Designing a minibinder against an ankyrin repeat protein from Poales

The starting design is a 71-residue minibinder that lays two helices against a largely helical patch of its target, an ankyrin repeat protein from Poales.

Target sequence: MQLAVIWNMLDVVKVLLEHDPSLGYLVSSKTNAPLLVSAAYRGNVEVAQEILNHCPDAPICNPDGWTMLHEAVFSRQEEFVDYILRTRYLHKLINMRDKDGDTALHIAVLKCDAKMVCALLAQKATNLTVANNKGALPENMLTCNTEQAKTLNWV

Starting binder sequence: PKEYTPKENYEMVKLVFELIREIPEAYKDGTPEELQEAQNAFLEAVKEGRSPRYVRRRARRRIRRYRRRRR

Predicted complex (target, then binder):
């Protein structure tokens, strides 16, 4: 099951879930990532849709609060982010905080991804005023990115 | 679609947070539809890969036109 999700084997995922829906609740023994976070890492939208169709309560985050939205933003999986943002029952993810108190918007600003920031800000539910565990608002993450930009491109 | 350079991404993220505050203040006496149209215009320009200079100029021109109608 894990390999089928990672390698985007949609037909295999369908057959496995039709015979044993409990497979949608698997967690990687190596990374502790649920299948939905692994799908977000790879950008495998149709696989994520299939899992949620069979298992509406499948785990959406790692034990440390890292959600499939955090992962999709971090991994720059634009189509997967768009899928989450168009899917109303997934909007609970928009302002969820990980172990550091970061929302997906904090991650998008930290990675300095203007299009991703705009995609998140286009959602009415997006909260600009969530402070992380260091007291930083999403906008404040931009200071950290200035140091990264110096090391990556203009030094 | 054109990708932003690291410098353009930095400038654009900074600009987006400026505009997300500036536009609602400028349109506080307007309709929800006028506000939504103004916000959609700059968000769409970013989605199209327009430069930070273009997005800033376009957004501020829209605010000036709106203010003239209400004066």
């Amino acid at each position: 099951m894990q390999l089928a999700v990672i390698w985007n084997m949609l037909d295999v995922v369908k057959v496995l879930l039709e015979h044993d829906p409990s497979l949608g609740y698997l967690v990687s023994s190596k990374t502790n990532a649920p299948l939905l976070v692994s799908a977000a890492y790879r950008g495998n939208v149709e696989v994520a849709q299939e899992i949620l169709n069979h298992c509406p309560d499948a785990p959406i985050c790692n034990p440390d609060g890292w959600t499939m939205l955090h992962e999709a933003v971090f991994s720059r999986q634009e189509e997967f982010v768009d899928y989450i943002l168009r899917t109303r029952y997934l909007h609970k993810l928009i302002n969820m905080r990980d172990k550091d108190g970061d929302t997906a918007l904090h991650i998008a600003v930290l990675k300095c991804d203007a299009k991703m920031v705009c995609a998140l800000l286009a959602q009415k539910a997006t909260n600009l005023t969530v402070a992380n565990n260091k007291g930083a608002l999403p906008e404040n993450m931009l200071t950290c990115n200035t140091e990264q930009a110096k090391t990556l491109n203009w030094v | 679609p054109k990708e932003y350079t690291p410098k353009e991404n930095y400038e654009m993220v900074k600009l987006v947070f400026e505009l997300i505050r500036e536009i609602p203040e400028a349109y506080k006496d307007g309709t929800p539809e006028e506000l939504q149209e103004a916000q959609n215009a700059f968000l769409e320009a970013v989605k199209e890969g327009r430069s930070p200079r273009y997005v800033r100029r376009r957004a501020r021109r829209r605010i000036r036109r709106y203010r003239r109608r209400r004066r």

The binder's first helix supplies most of the interface, setting Val13, Val16 and Phe17 on a nonpolar surface that includes target Ala114, Val117 and Cys118. Binder Asn9 hydrogen bonds to the backbone of target Ala114, and binder Arg21 forms a salt bridge with target Glu139. From the second helix, Leu43 and Val46 close around target Cys118. Throughout, residues numbered up to 71 are the binder's, and higher numbers are the target's. Every structure and outcome here is computed, and none has been confirmed by experiment.

Trial 1 applies p.Asn9Tyr/p.Tyr10Asn/p.Lys14Met/p.Phe17Tyr. At the start, Asn9 bonds to target Ala114, Tyr10 and Lys14 rest on Leu142, and Phe17 covers Val109, Val117 and Glu139. The variant is predicted to bind far more weakly. It cannot be placed reliably on the target, so the cause is uncertain, though losing the Asn9 hydrogen bond is a candidate.

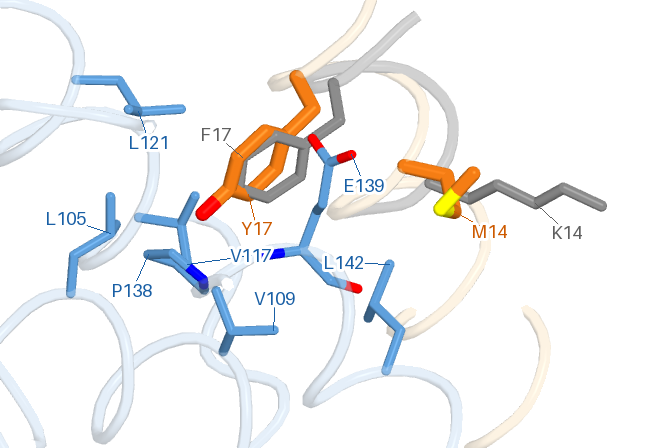
Binder edits p.Phe17Tyr/p.Lys14Met are shown with old side chains in gray, new ones in orange, and target residues including Val109, Val117 and Leu142 in blue. The close-ups each come from a single predicted structure, whose polar contacts are dashed; only those that persist from model to model count as bonds in the text.

Trial 2 makes p.Lys7Glu/p.Tyr10Glu/p.Val13Ile/p.Pro32Asp. Lys7 and Pro32 have no lasting contacts, while Tyr10 and Val13 both touch target Cys112 and Leu142, with Val13 also on Ala114. Predicted binding is essentially unchanged, and the start remains the running best. Ile13 reaches Val117 with its extra carbon, whereas Glu10 lets go of Cys112, so a gain and a loss may cancel.

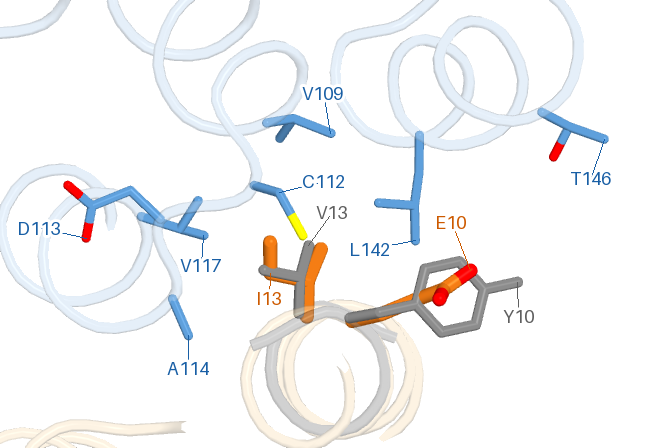
Edits p.Val13Ile/p.Tyr10Glu appear beside target Cys112, Ala114, Val117 and Leu142.

Trial 3 tests p.Pro6Ile/p.Arg21Asp/p.Leu43Val. Pro6 grazes target Asn153, Arg21 pairs with Glu139, and Leu43 lies on Cys118 and Ala122. The set is predicted to impair binding. Val43 keeps both partners, but Ile6 and Asp21 hold none. The likeliest cost is the salt bridge, since a short acid replaces a long base facing a target glutamate.

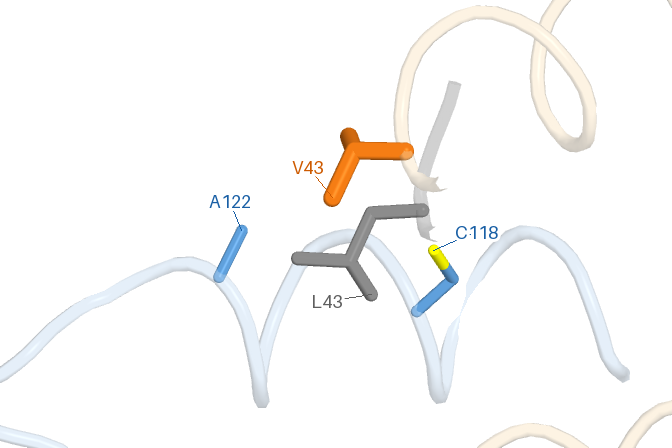
Edit p.Leu43Val is drawn with target Cys118 and Ala122.

Trial 4 combines p.Val13Ile/p.Arg21Lys/p.Pro32Asp/p.Gln39Arg. Val13 sits among target Cys112, Ala114 and Leu142, Arg21 pairs with Glu139, and Pro32 and Gln39 on the second helix have no regular partner. This design is predicted to bind more tightly and becomes the running best, carrying all four edits forward. Ile13 adds Val117, Lys21 keeps the salt bridge, Asp32 forms another with Lys124, and Arg39 hydrogen bonds to the Leu121 backbone. Better filling and new polar links probably cooperate. No edit earns the credit alone, and Ile13 and Asp32 were also present in the neutral trial 2.

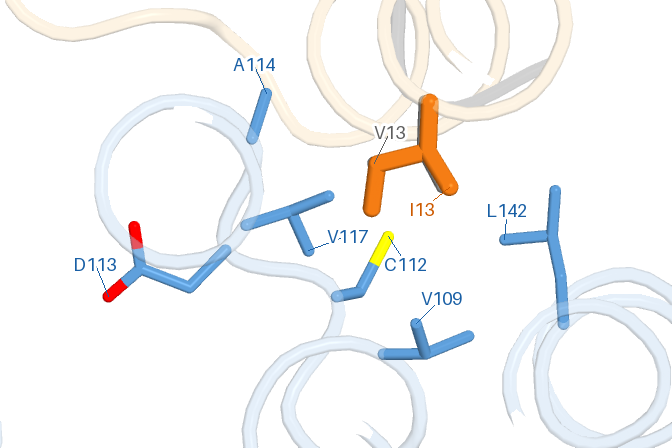
Edit p.Val13Ile is shown among target Cys112, Ala114, Val117 and Leu142.

Trial 5 introduces p.Tyr10Thr/p.Ile13Tyr/p.Lys47Ser. In the running best, Tyr10 touches target Leu142 and Thr146, Ile13 nestles among Cys112, Ala114, Val117 and Leu142, and Lys47 skims Asp82 and Lys115. The edits are predicted to impair binding severely. No trustworthy arrangement of the complex emerges, but a tyrosine ring is plausibly too bulky for the space around position 13.

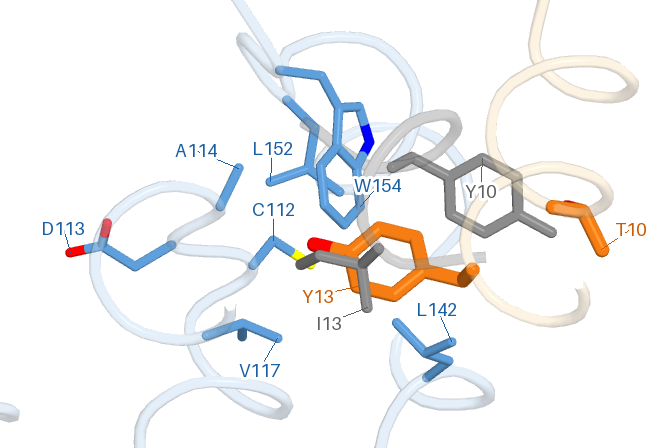
Edits p.Ile13Tyr/p.Tyr10Thr appear with target Cys112, Ala114, Val117 and Leu142.

Trial 6 makes p.Tyr10Phe/p.Phe42Leu/p.Ala45Asp. Tyr10 leans on target Leu142 and Thr146, while Phe42 and Ala45 have no persistent contacts. The set is predicted to improve binding, and all three edits pass into the new running best. Phe10 stays on Leu142, Leu42 now meets Cys118, and Asp45 remains unengaged. Binder Val16 and Phe17 also gain Leu121, although Arg39 loses its hydrogen bond there. Leucine may let the nonpolar face settle more closely, but its effect cannot be separated from those of the other edits.

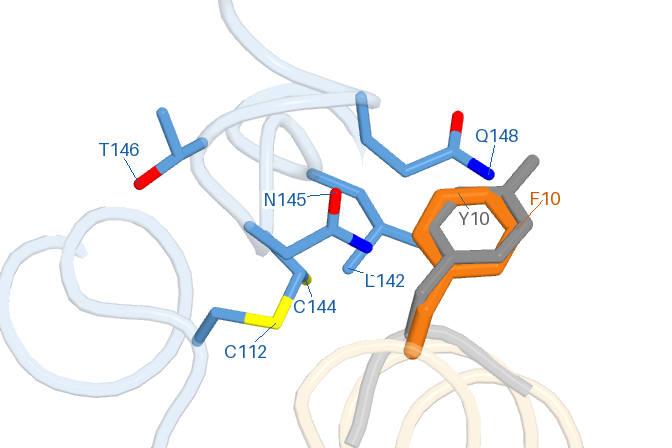
Edit p.Tyr10Phe is drawn near target Cys112, Leu142 and Thr146.

Trial 7 tests p.Pro1Met/p.Lys21Arg/p.Pro24Glu. Pro1 brushes target Lys115, Lys21 lies along Leu128 while pairing with Glu139, and Pro24 has no regular partner. The variant is predicted to bind more weakly. Arg21 keeps the salt bridge but leaves Leu128, and binder Val16, Phe17 and Ile20 all lose Leu121. This suggests that shape matters as well as charge at position 21, though replacing a proline within the helix could also alter the fit.

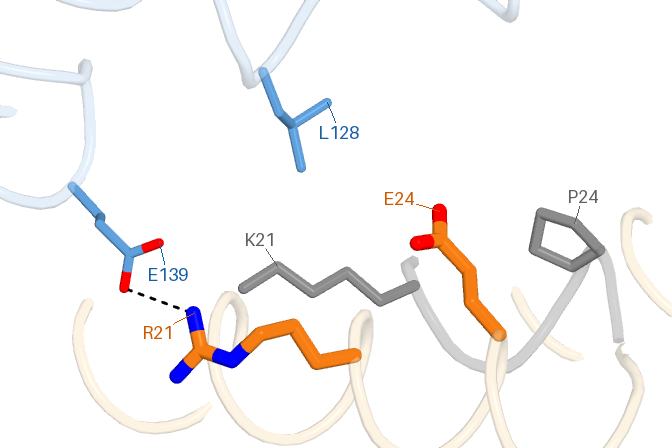
Edits p.Lys21Arg/p.Pro24Glu are shown with target Leu128 and Glu139.

Trial 8 applies p.Lys2Leu/p.Asn9Leu/p.Ile13Lys. Lys2 hydrogen bonds through its backbone to target Lys115, Asn9 bonds to Ala114, and Ile13 occupies the neighboring nonpolar site. This design is predicted to bind much more weakly, and it has no dependable placement. Leucine's side chain cannot make the asparagine's hydrogen bond, and burying a charged lysine at 13 would probably be costly.

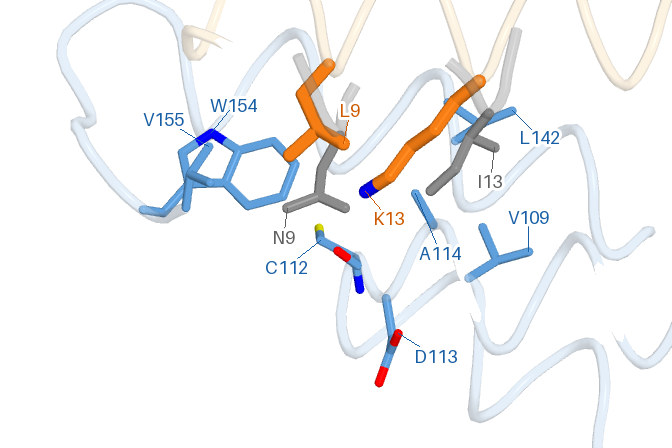
Edits p.Ile13Lys/p.Asn9Leu appear beside target Cys112, Asp113, Ala114 and Leu142.

Trial 9 combines p.Pro1Asn/p.Ile20Glu/p.Arg39Met/p.Leu43Ile. Pro1 grazes target Lys115, Ile20 rests on Leu121, Arg39 meets Ala122, and Leu43 spans Cys118, Ala119 and Ala122. Together the edits are predicted to impair binding greatly. Glu20 lies against Leu128 instead, Asn1 and Met39 hold no partner, and Ile43 loses Ala119. Binder Val16 and Leu42 also leave Cys118. An acid among target leucines and looser packing by the second helix are both plausible causes.

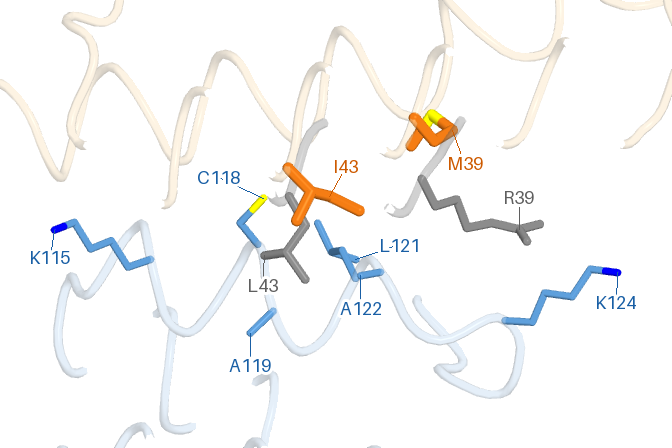
Edits p.Leu43Ile/p.Arg39Met are drawn with target Cys118, Ala119, Leu121 and Ala122.

Trial 10 introduces p.Phe10His/p.Ile13Asn/p.Val16Gln along the first helix. Phe10 touches target Leu142, Ile13 sits between Cys112, Ala114, Val117 and Leu142, and Val16 covers Cys118 and Leu121. The result is predicted to bind far more weakly. His10 makes only glancing contacts, Asn13 loses Cys112 and Leu142, and Gln16 trades Leu121 for a hydrogen bond to the Ala114 backbone. That bond apparently cannot repay the lost packing and the cost of stripping water from polar groups.

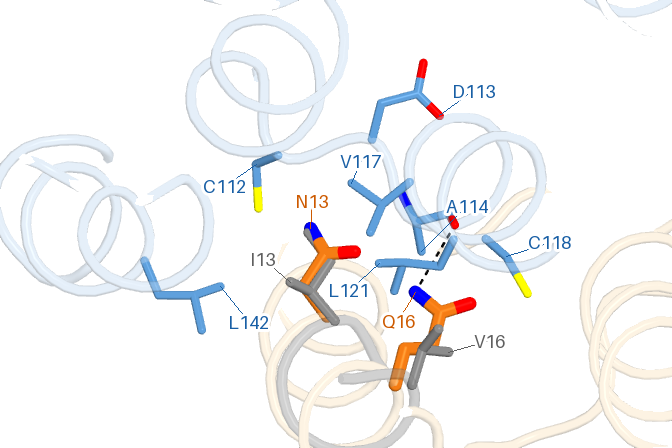
Edits p.Ile13Asn/p.Val16Gln are shown against target Ala114, Val117, Cys118 and Leu121.

Trial 11 makes p.Asn9Arg/p.Ile13Leu/p.Leu43Val. Asn9 bonds to target Ala114, Ile13 fills the site beside it, and Leu43 covers Cys118, Ala119 and Ala122. These edits are predicted to impair binding sharply. Leu13 retains the partners of isoleucine, but Arg9 keeps only Cys112 and Val43 only Cys118. The missing hydrogen bond and the shorter reach at 43 are therefore the more likely explanations.

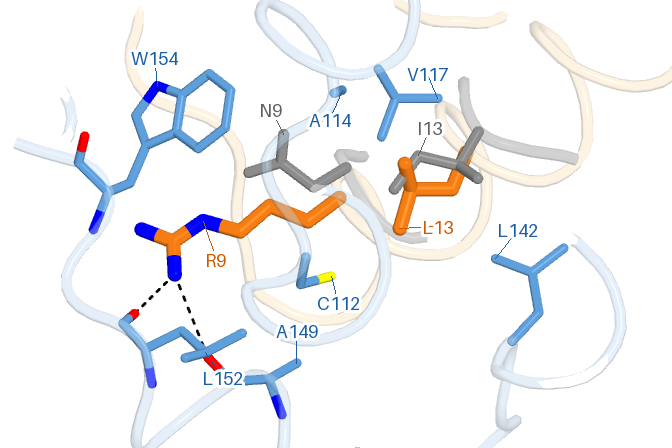
Edits p.Ile13Leu/p.Asn9Arg appear with target Cys112, Ala114, Val117 and Leu142.

Trial 12 tests p.Lys14Glu/p.Lys21His/p.Leu42Lys. Lys14 leans on target Leu142, Lys21 engages Leu128 and Glu139, and Leu42 touches Cys118. The variant is predicted to bind much more weakly. Glu14 still reaches Leu142, but His21 offers only a hydrogen bond to Glu139, and Lys42 disengages. Histidine is shorter than lysine and mostly uncharged, so losing the charge pair may compound the lost packing at 42.

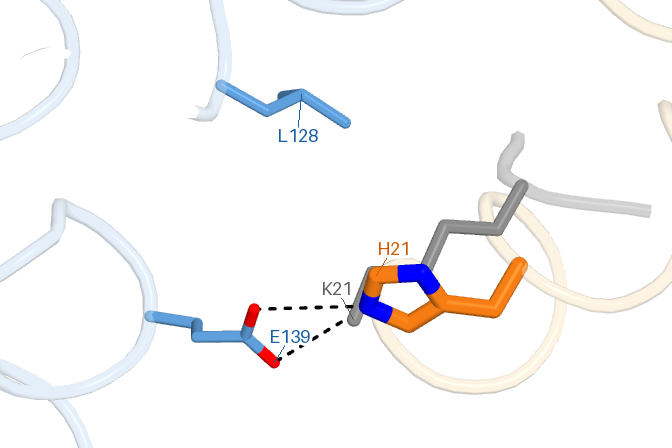
Edit p.Lys21His is drawn beside target Leu128 and Glu139.

Trial 13 applies p.Pro1Trp/p.Asn9Phe/p.Phe17Asn/p.Val46Leu. Pro1 skims target Lys115, Asn9 bonds to Ala114, and Val46 rests on Lys115 and Cys118. Phe17 is surrounded by Leu105, Val109, Val117, Leu121, Leu128, Pro138 and Glu139. The set is predicted to impair binding severely. The modelled complex is too uncertain for contacts to be read, but a small amide at 17 would presumably leave that largely hydrophobic pocket unfilled, while Phe9 lacks a hydrogen-bonding side chain.

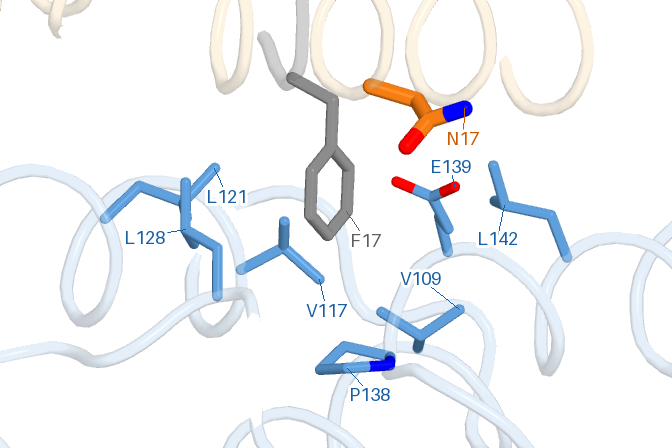
Edit p.Phe17Asn is shown with target Val109, Val117, Leu121, Leu128 and Pro138.

Trial 14 combines p.Pro6Gln/p.Met12Val/p.Lys21Arg/p.Gln36Met. Pro6 brushes target Cys112, Met12 touches Ala114, Lys21 engages Leu128 and Glu139, and Gln36 hydrogen bonds to the Ala122 backbone. This design is predicted to bind more weakly. Gln6 and Val12 keep the old contacts, but Met36 cannot keep the bond. As in trial 7, Arg21 leaves Leu128 while binder Val16 and Phe17 lose Leu121. The repeated pattern hints that lysine fits better, although neither trial isolates it.

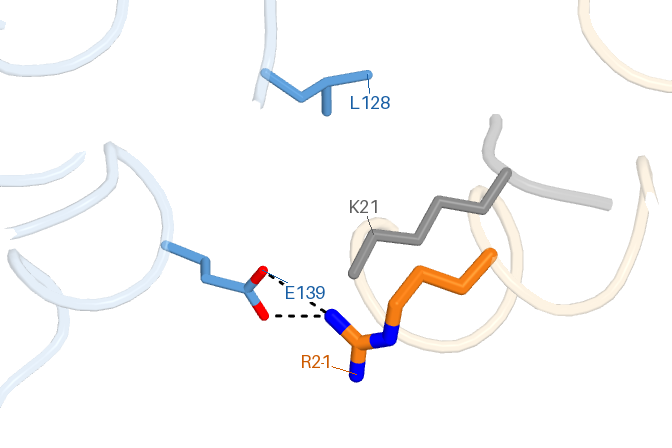
Edit p.Lys21Arg appears next to target Leu128 and Glu139.

Trial 15 introduces p.Lys2Asp/p.Val16Tyr/p.Phe17Tyr/p.Leu42Ile. The Lys2 backbone bonds to target Lys115, Val16 covers Cys118 and Leu121, Phe17 fills its pocket, and Leu42 meets Cys118. The edits are predicted to impair binding. Tyr16 keeps both partners, but Tyr17 retains only Leu121 and Glu139, and Asp2 and Ile42 lose hold of the target. The added hydroxyl at 17 probably suits the nonpolar pocket poorly and keeps the ring from seating fully.

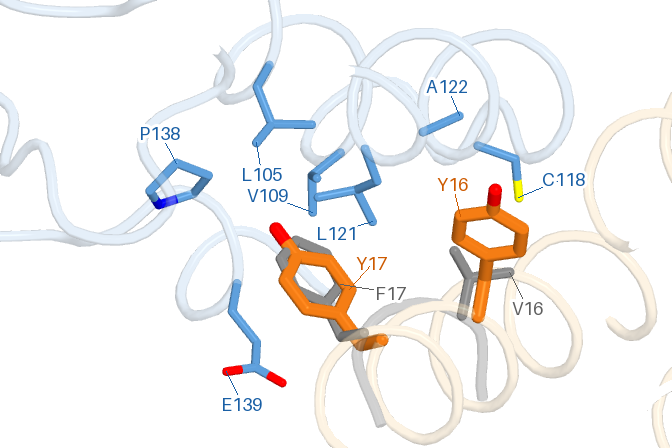
Edits p.Phe17Tyr/p.Val16Tyr are drawn with target Val109, Cys118, Leu121 and Glu139.

Trial 16 makes p.Pro1Asp/p.Asn9Tyr/p.Ile13Phe/p.Val16Leu. Pro1 grazes target Lys115, Asn9 and Ile13 share Cys112 and Ala114, and Val16 lies on Cys118 and Leu121. The variant is predicted to bind far more weakly. The binder shifts on the target, and although Phe13 adds Val109, Tyr9 loses the hydrogen bond and Leu16 leaves Cys118. Three larger side chains on one helical face probably push it out of its close fit.

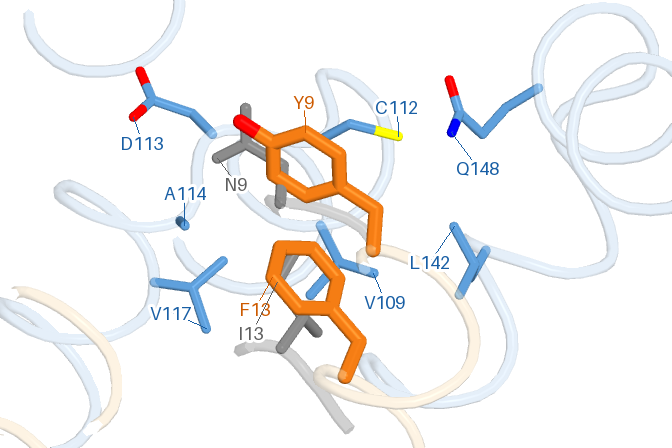
Edits p.Ile13Phe/p.Asn9Tyr are shown among target Val109, Cys112, Ala114 and Leu142.

Trial 17 tests p.Phe10Glu/p.Arg39Leu/p.Lys47Leu. Phe10 rests on target Leu142, Arg39 touches Ala122, and Lys47 forms a salt bridge with Asp82. The set is predicted to impair binding greatly. Glu10 stays on Leu142, Leu39 disengages, and Leu47 exchanges the salt bridge for contact with Lys115 and Cys118. Because Glu10 was tolerated in trial 2, removing the two basic residues may matter more, though that earlier design differed elsewhere.

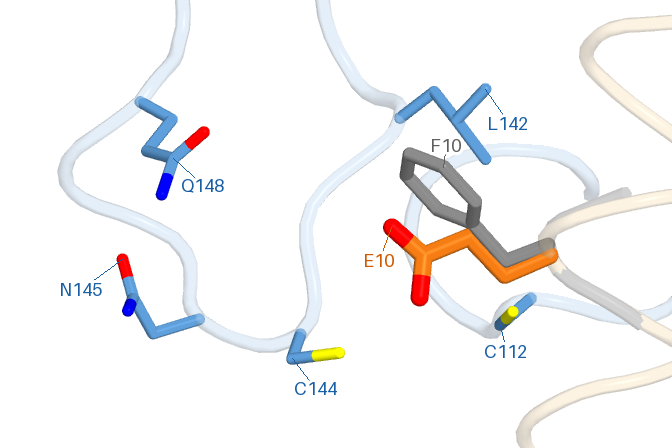
Edit p.Phe10Glu appears near target Cys112, Leu142 and Asn145.

Trial 18 applies p.Glu3Pro/p.Asn9Asp/p.Phe17Lys/p.Asp32Thr. Glu3 has no lasting contact, Asn9 bonds to target Ala114, Phe17 occupies its pocket, and Asp32 pairs with Lys124. This design is predicted to bind much more weakly. Asp9 preserves the old contacts, but Thr32 loses Lys124. Lys17 gives up the pocket and pairs with Glu139, while binder Lys21 loses that same partner. The new salt bridge thus merely replaces another, and the vacated pocket is likely the main cost.

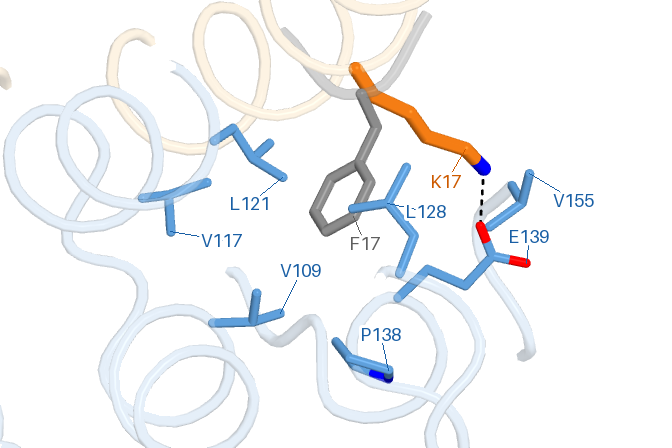
Edit p.Phe17Lys is drawn with target Val109, Val117, Leu121 and Glu139.

The best design overall comes from trial 6. It carries p.Tyr10Phe/p.Val13Ile/p.Arg21Lys/p.Pro32Asp/p.Gln39Arg/p.Phe42Leu/p.Ala45Asp, has a confidently modelled interface, and is predicted to bind more tightly than the start.

Final binder sequence: PKEYTPKENFEMIKLVFELIKEIPEAYKDGTDEELQEARNALLEDVKEGRSPRYVRRRARRRIRRYRRRRR

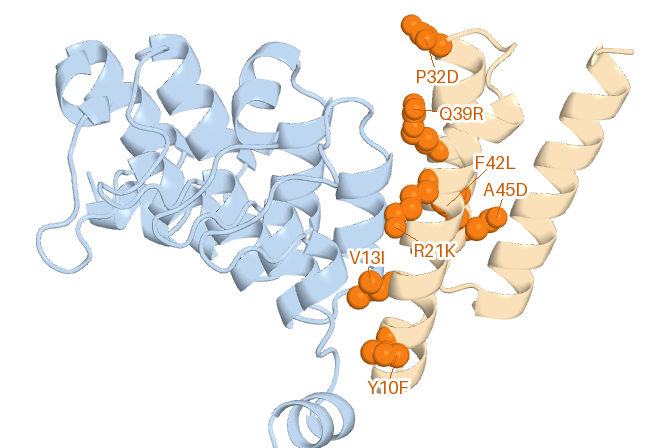
The whole final complex shows the target in pale blue and the binder in pale orange, with side chains that differ from the start as orange spheres.

Since edits always came in groups, the preferences of single positions are inferences. The predictions favor a closely fitted nonpolar stripe on the binder's first helix: phenylalanine at 17 in the pocket around target Val109, Val117 and Leu121, isoleucine at 13 between Ala114 and Leu142, and a compact valine at 16. Phenylalanine at 10 accompanies them, though that position seems more tolerant. On the second helix, the favored side chains are leucines at 42 and 43 and valine at 46, gathered around target Cys118.

Around this core, the predictions favor asparagine at 9 to bond with the target Ala114 backbone, and complementary charges: binder Lys21 with target Glu139, binder Asp32 with target Lys124, and binder Lys47 with target Asp82. They disfavor replacing Asn9 or Phe17, putting aromatic or polar side chains at 13, shortening Leu43, and bringing charges onto the nonpolar face, even when a new hydrogen bond or salt bridge comes in exchange.